Designing a Helical Minibinder Against a DUF7674 Protein

A protein surface that sets carboxylates beside aromatic and aliphatic side chains poses a double problem. A binder must cover the nonpolar groups while giving nearby charges and backbone atoms partners to replace the water it displaces. The site considered here, on a DUF7674 domain-containing protein from Rhodobacterales, was of this kind.

The target sequence was: MLTQFTLLDDLRATCPDFAPQIDAFVALYGPRPDLPLYLLMGDLVVTCSQRLAAGHEDGVQRLFDQIERWIATGDRYVHDLAIAGFLEDAQNANLHRGTAPADFLRFLGPRSARSWQHVQAFWTRGMPIPRE

The starting design, a 68-residue minibinder, was: DEDKEEKLAALRAIMQDARAKESELSDRLEAIADDGGDSEEAAELKKELVEARKIKKSAFGERFRLQN

Computed backbone of the complex, before any changes:
């Protein structure tokens, strides 16, 4: 099962485009077992936006595929991180560099698309954000 | 019931405030970078940004637990 303790090694392997950023994050905050992974999610969103604006979609799709997998098969921490961390940050226009949140919609899988809508409804209408 | 709904509303207000602070600090950091700004000032703002994100994420976690 994917956990907060195995997540970064898995992410380096599945999303090599982001490996240098993950290494820099670990160098800044670690090594430690309680790395602030929610902060990393914001950094990943900025990078996804920058890559998408530059026309590099494959790496962006790979990261969003992992977010889908985190929701489907991660433990509770990883599941919540995908939704409340990554998807919430991905909707934050201040983290976009030449893109808008709507530009990420086509990369979402079925679970992350539902969660995206729930996060959006929370901010606009105060609706609850259920787990998948 | 009413206590649960009140707690959920309070948590949402905390999340809204923290998100607004996050946006403000992000704008200030971008402005400093555009001006070739002082790395010491940027480091302090990054610390405040980290704290705002921690507050937001803690409230998210608590709200998830309360609703589920």
């Amino acid at each position: 099962m994917l956990t907060q303790f195995t997540l970064l090694d898995d992410l380096r392997a599945t999303c090599p485009d982001f490996a240098p950023q993950i290494d820099a994050f670990v160098a800044l905050y670690g090594p430690r077992p309680d790395l602030p992974l929610y902060l990393l999610m914001g950094d990943l969103v900025v990078t996804c936006s920058q890559r998408l604006a530059a026309g590099h979609e494959d790496g962006v799709q790979r990261l969003f595929d992992q977010i889908e997998r985190w929701i489907a098969t991660g433990d509770r921490y990883v599941h919540d991180l995908a939704i409340a961390g990554f998807l919430e940050d991905a909707q934050n226009a201040n983290l976009h560099r030449g893109t808008a949140p709507a530009d990420f919609l086509r990369f979402l899988g079925p679970r992350s698309a539902r969660s995206w809508q729930h996060v959006q409804a929370f901010w606009t209408r105060g609706m609850p954000i259920p787990r998948e | 019931d009413e206590d649960k709904e009140e707690k959920l509303a309070a948590l949402r207000a905390i999340m809204q405030d923290a998100r607004a602070k996050e946006s403000e600090l992000s704008d200030r950091l971008e402005a400093i970078a555009d001006d070739g700004g002082d790395s010491e000032e940027a480091a302090e703002l990054k610390k405040e940004l980290v704290e705002a994100r921690k507050i937001k994420k803690s409230a998210f976690g608590e709200r998830f637990r309360l609703q589920n």

In the starting model, two binder helices lay across a surface that included the target's acidic Glu88 and Asp89, its aromatic Phe122 and Trp123, and a loop running through Ile129 and Arg131. Each variant was made from, and compared with, the parent sequence, meaning the best design up to that point. All structures and effects described here were computed for the predicted interface, and none was measured.

1. Lys56Thr appeared to boost predicted binding. The binder's Lys56, in helix 2, had formed salt bridges with target Glu88 and Asp89, whereas threonine made no steady contact. However, the binder's Arg53 left target Leu39 and paired with Asp89, while its Glu22 lost an unfavorable approach to Asp89 and hydrogen-bonded to target Asn92. Removing the lysine may have let its neighbors find better partners. The mutation was kept.

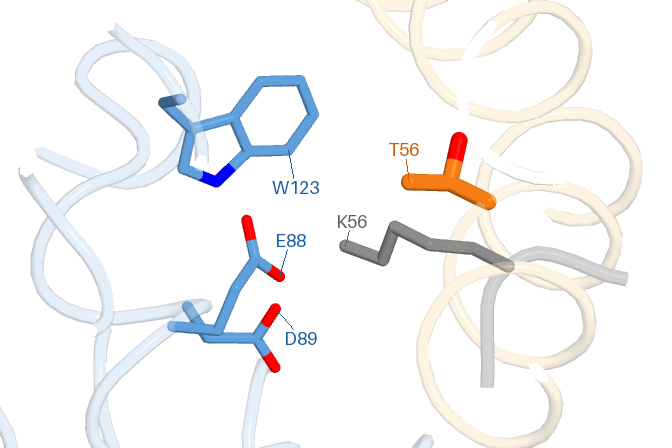
Lys56Thr is shown near target Glu88, Asp89 and Trp123, with the old side chain gray, the new one orange and target residues blue. The close-ups each come from a single predicted structure, whose polar contacts are dashed; some don't hold up in repeat predictions, and the text doesn't count them.

2. The Arg19Ile variant was expected to bind far less tightly than the parent sequence. From helix 1, the binder's Arg19 had formed a salt bridge with target Glu88 and rested against Asn92 and Trp123. Isoleucine has neither the reach nor the charge to do the same, which probably explains why no reliable complex was predicted. Arginine stayed.

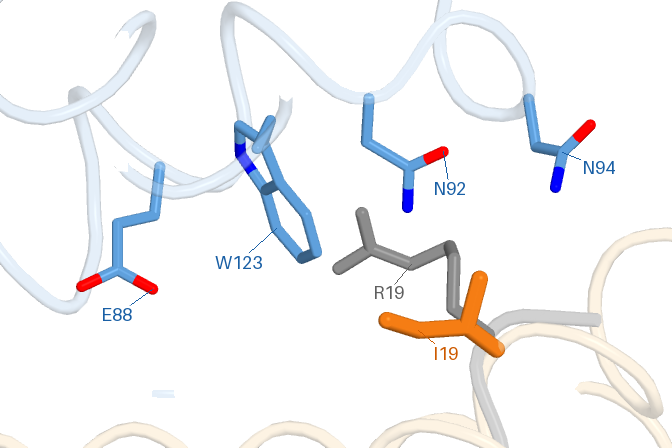
Arg19Ile is shown with target Glu88, Asn92, Asn94 and Trp123.

3. For Met15Ala, predicted binding went up. The methionine in helix 1 had touched target Phe122 and Trp123. Alanine touched only Trp123, but the binder's Thr56 now reached that ring too, suggesting that a smaller side chain let the helices settle around it. This variant became the parent sequence.

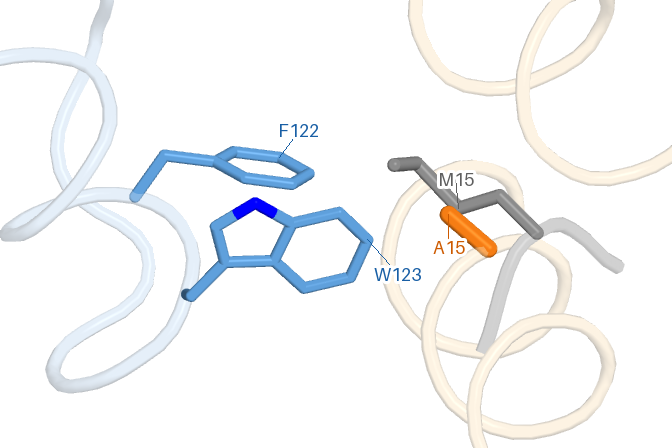
Met15Ala is shown beside target Phe122 and Trp123.

4. Ala15Val/Gln16Ile/Asn68Met appeared to compromise binding in the model. Val15 added contact with target Phe122, but Ile16 only grazed Trp123, and the binder's Thr56 lost that ring. At the binder's C-terminus, Asn68 had hydrogen-bonded to the backbone of target Ile129 and Arg131, whereas methionine merely lay against Arg131. Losing those bonds was a plausible cost, although the mutations were not tested separately. None was kept.

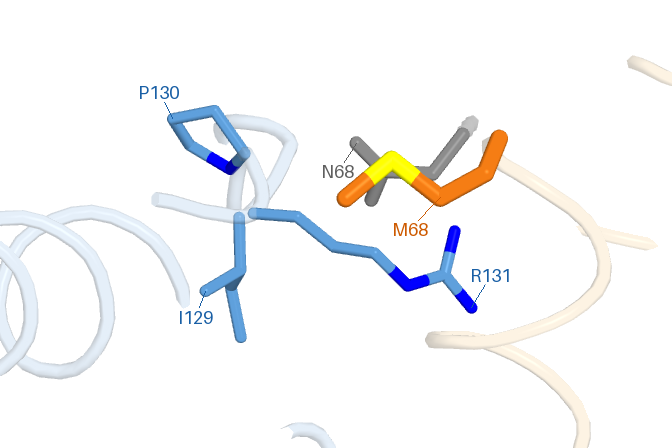
Asn68Met is shown with target Ile129, Pro130 and Arg131.

5. The Arg19His/Arg65Asp variant was predicted to bind much more weakly than the parent sequence, and was discarded. It gave no dependable binding pose. The binder's Arg65 had only brushed target Arg131, so suspicion fell mainly on position 19, where a short and mostly uncharged histidine would be a poor partner for target Glu88.

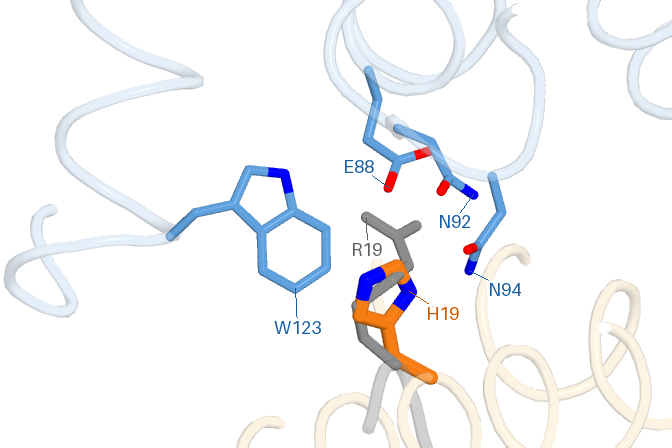
Arg19His is shown with target Glu88, Asn92, Asn94 and Trp123.

6. With Arg65Met/Gln67Met, computed binding went down. Near the end of helix 2, Met65 made only glancing contact with target Asp80 and Arg131. Met67 still lay against target Pro128 but could not reproduce the glutamine's hydrogen bond to the Ile129 backbone, which may account for the decline. The parent sequence was unchanged.

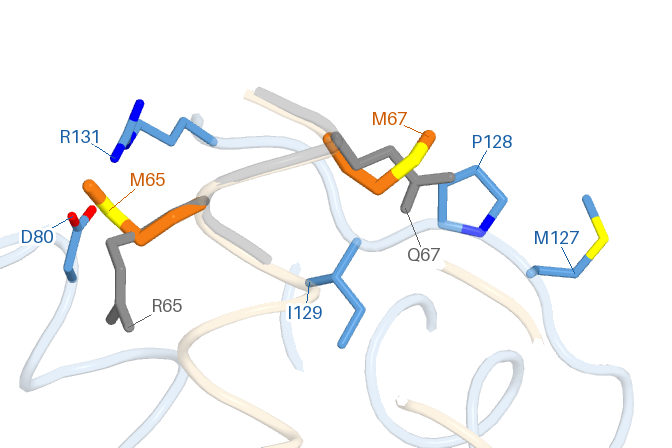
Arg65Met and Gln67Met are shown with target Asp80, Pro128, Ile129 and Arg131.

7. Arg12Ile/Ala15Val/Glu22His appeared to compromise predicted binding severely. The binder's Arg12 had hydrogen-bonded to the backbone of target Phe122 and Trp123, its Ala15 had touched Trp123, and its Glu22 had bonded to Asn92. Isoleucine cannot donate side-chain hydrogen bonds, but with no trustworthy model of the complex, the loss could not be assigned to any one of these helix 1 mutations. All were dropped.

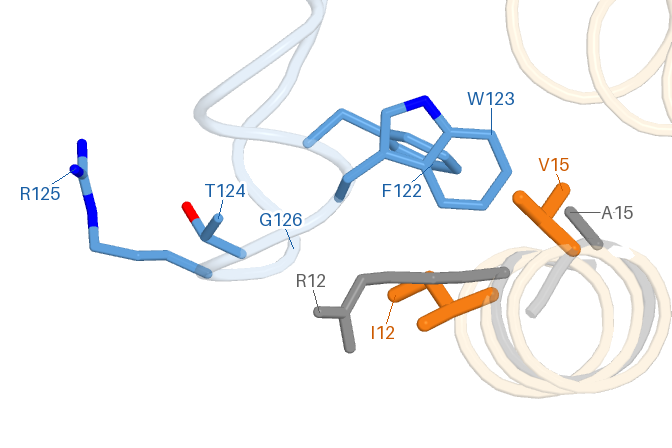
Arg12Ile and Ala15Val, laid onto the earlier design's pose, are shown by target Phe122, Trp123 and Gly126.

8. The Arg53Tyr variant was expected to bind more tightly than the parent sequence. The arginine in helix 2 had formed a salt bridge with target Asp89 and touched Leu95. Tyrosine hydrogen-bonded to Asp89 and packed against both it and Leu39, which the binder's Lys54 now also reached. A ring bearing a hydroxyl seemed to suit this boundary between acidic and nonpolar surface, and it was carried forward.

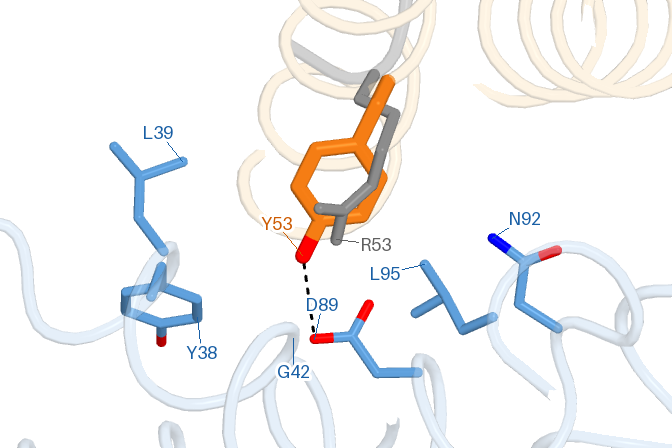
Arg53Tyr is shown among target Tyr38, Leu39, Asp89 and Leu95.

9. For Lys57Ser/Gln67Phe, predicted binding fell sharply. The binder's Lys57 had bridged target Glu88 and Asp89 while hydrogen-bonding to the backbone of Ala84 and Gly85. Serine is too short and lacks the charge for this role, and Phe67 could not replace the glutamine's bond to target Ile129. Either loss might explain why no pose was predicted with confidence. Neither mutation was retained.

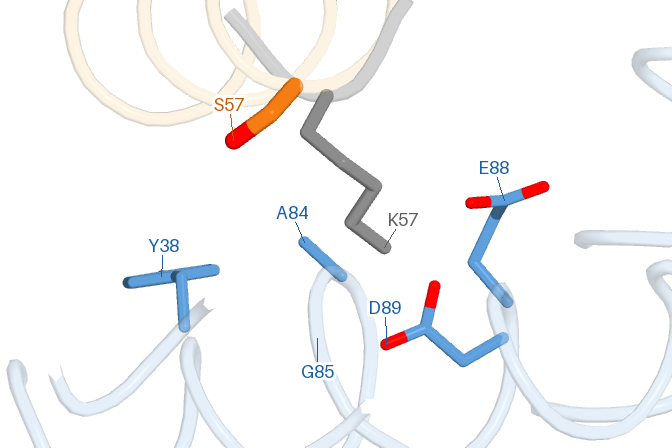
Lys57Ser, laid onto the earlier design's pose, is shown with target Ala84, Gly85, Glu88 and Asp89.

10. Arg19Ser/Glu22Gln/Lys57Ile appeared to weaken predicted binding greatly and was set aside. The complex could not be modelled reliably. Gln22 could in principle still have bonded to target Asn92, but the other mutations removed both positive charges paired with target Glu88, the likelier cause.

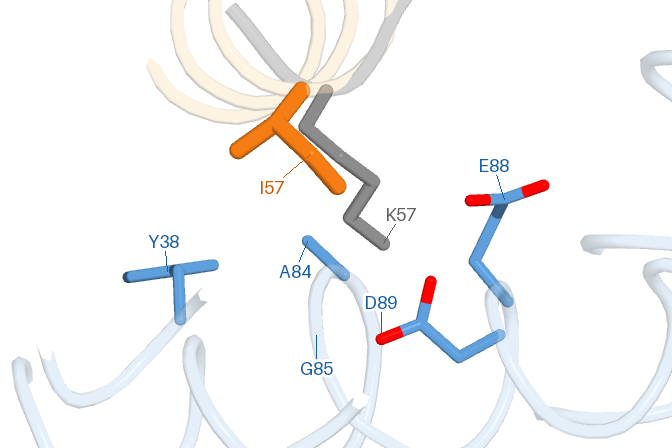
Lys57Ile, laid onto the earlier design's pose, is shown with target Ala84, Gly85, Glu88 and Asp89.

11. The Phe64Leu variant was predicted to bind far less tightly than the parent sequence. Late in helix 2, the phenyl ring had nestled among target Asp80, Ile83, Ala84, Ile129 and Arg131. Leucine reached only Asp80 and Ile129, and the binder's Asn68 lost hydrogen bonds to the target loop. Nonpolar character alone seemed insufficient to fill this space, and phenylalanine stayed.

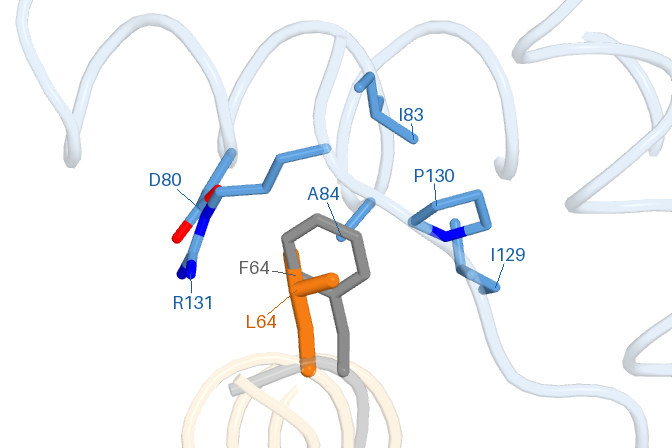
Phe64Leu is shown among target Asp80, Ile83, Ala84, Ile129 and Arg131.

12. With Phe64Val, computed binding dropped steeply. The still smaller valine touched only target Ala84, and the binder's Asn68 again lost its bonds to the loop. The broad ring therefore seemed both to fill the pocket and to help position the binder's C-terminus. The variant was rejected.

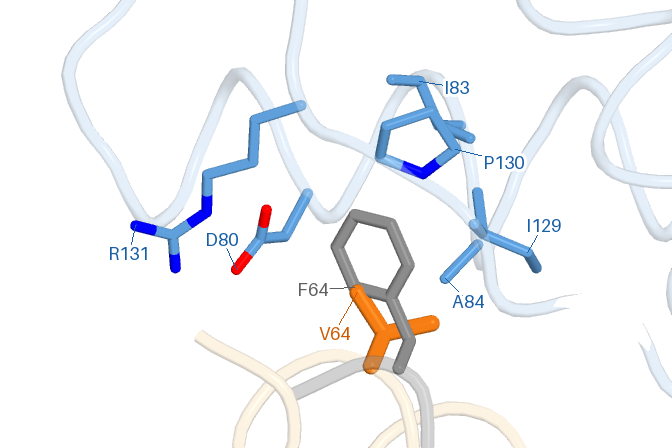
Phe64Val is shown among target Asp80, Ile83, Ala84, Ile129 and Arg131.

13. Phe60Asn appeared to be very damaging to predicted binding. The binder's Phe60, one helical turn before Phe64, had lain against target Ala84, Glu88, Val119, Phe122, Trp123 and Ile129. No credible pose emerged with asparagine, perhaps because a polar amide is costly to bury on so nonpolar a surface. It was not adopted.

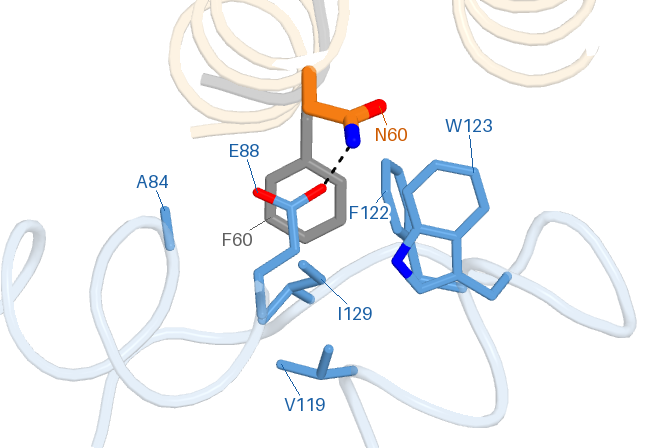
Phe60Asn is shown with target Ala84, Glu88, Val119, Phe122, Trp123 and Ile129.

14. The Gln16Lys/Arg63His variant was expected to bind more tightly than the parent sequence, which it replaced. Lys16 lay against target Trp123 and His63 against Phe122, just as their predecessors had, while the binder's Tyr53 lost contact with target Leu39. These contacts did not explain the gain.

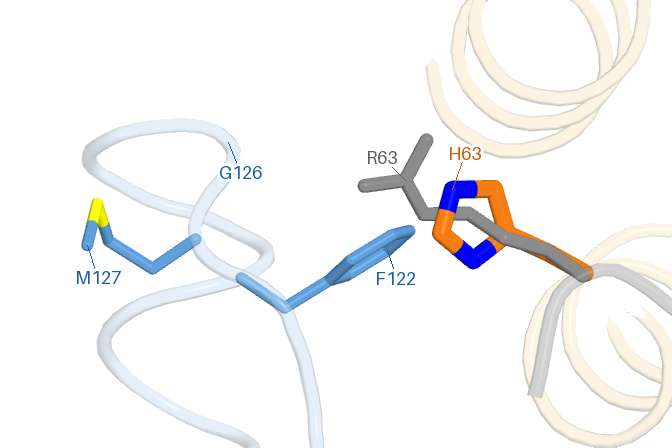
Arg63His is shown with target Phe122, Gly126 and Met127.

15. For Phe60Arg, predicted binding was down by a wide margin. Arginine kept contact with target Phe122 and Trp123 and formed a salt bridge with Glu88, but the binder's Arg19 and Lys57 both lost theirs to that residue. The new charge apparently displaced established partners while covering less nonpolar surface. The parent sequence stood.

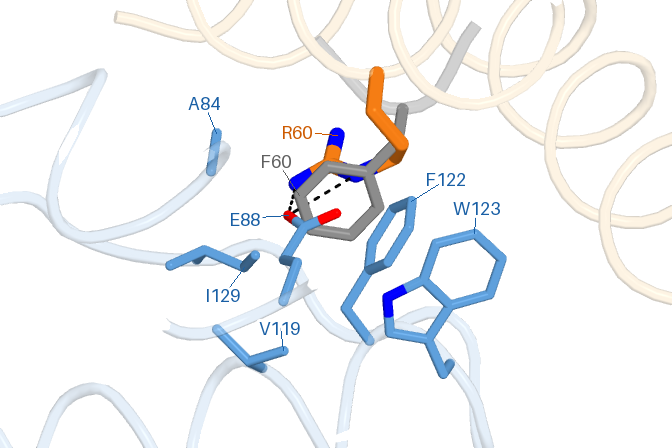
Phe60Arg is shown with target Ala84, Glu88, Val119, Phe122, Trp123 and Ile129.

16. Lys54Ile/Phe60Val/Gly61Val appeared to improve binding in the model. Ile54 lay against target Leu39, as the lysine had. Val60 covered less than phenylalanine but still touched target Phe122 and Trp123, without introducing a polar group. Gly61 had made no steady contact, whereas Val61 reached target Tyr38, as the binder's Lys57 now did too. New packing there may have offset the lost ring, although no single mutation could be credited. All were kept.

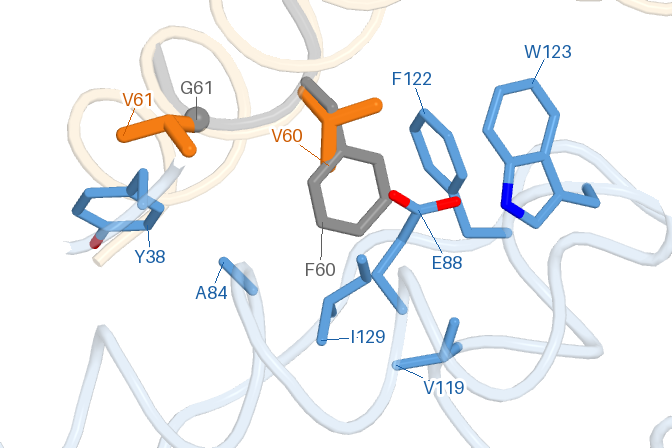
Phe60Val and Gly61Val are shown with target Tyr38, Phe122 and Trp123.

The best design overall was thus Met15Ala/Gln16Lys/Arg53Tyr/Lys54Ile/Lys56Thr/Phe60Val/Gly61Val/Arg63His. Its interface was modelled with confidence, and it was predicted to bind far better than the starting design.

Its sequence was: DEDKEEKLAALRAIAKDARAKESELSDRLEAIADDGGDSEEAAELKKELVEAYIITKSAVVEHFRLQN

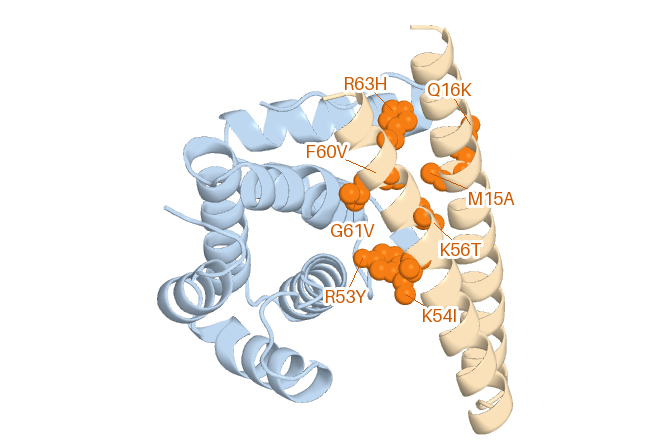
The final complex is shown with the target pale blue, the binder pale orange and side chains that differ from the start as orange spheres.

For this target, the predictions favored a few well-placed charges flanked by nonpolar packing. The binder's Arg19 paired with target Glu88, and its Lys57 with both Glu88 and Asp89. Every variant lacking either fared far worse, although only Arg19 was changed alone. More positive charge nearby was not favored, since threonine outdid lysine at binder position 56 and tyrosine outdid arginine at 53.

Binder position 64 favored a large aromatic ring, and position 15 favored alanine over methionine beside target Trp123. Position 60 called for a nonpolar side chain, with valine serving in the company of Ile54 and Val61, which covered target Leu39 and Tyr38. At the edges, results from combined mutations suggested keeping hydrogen-bonding groups at binder positions 12, 67 and 68, near exposed target backbone. The changes to avoid were removing the positive partners of Glu88, shrinking Phe64, and placing a polar or charged group at position 60.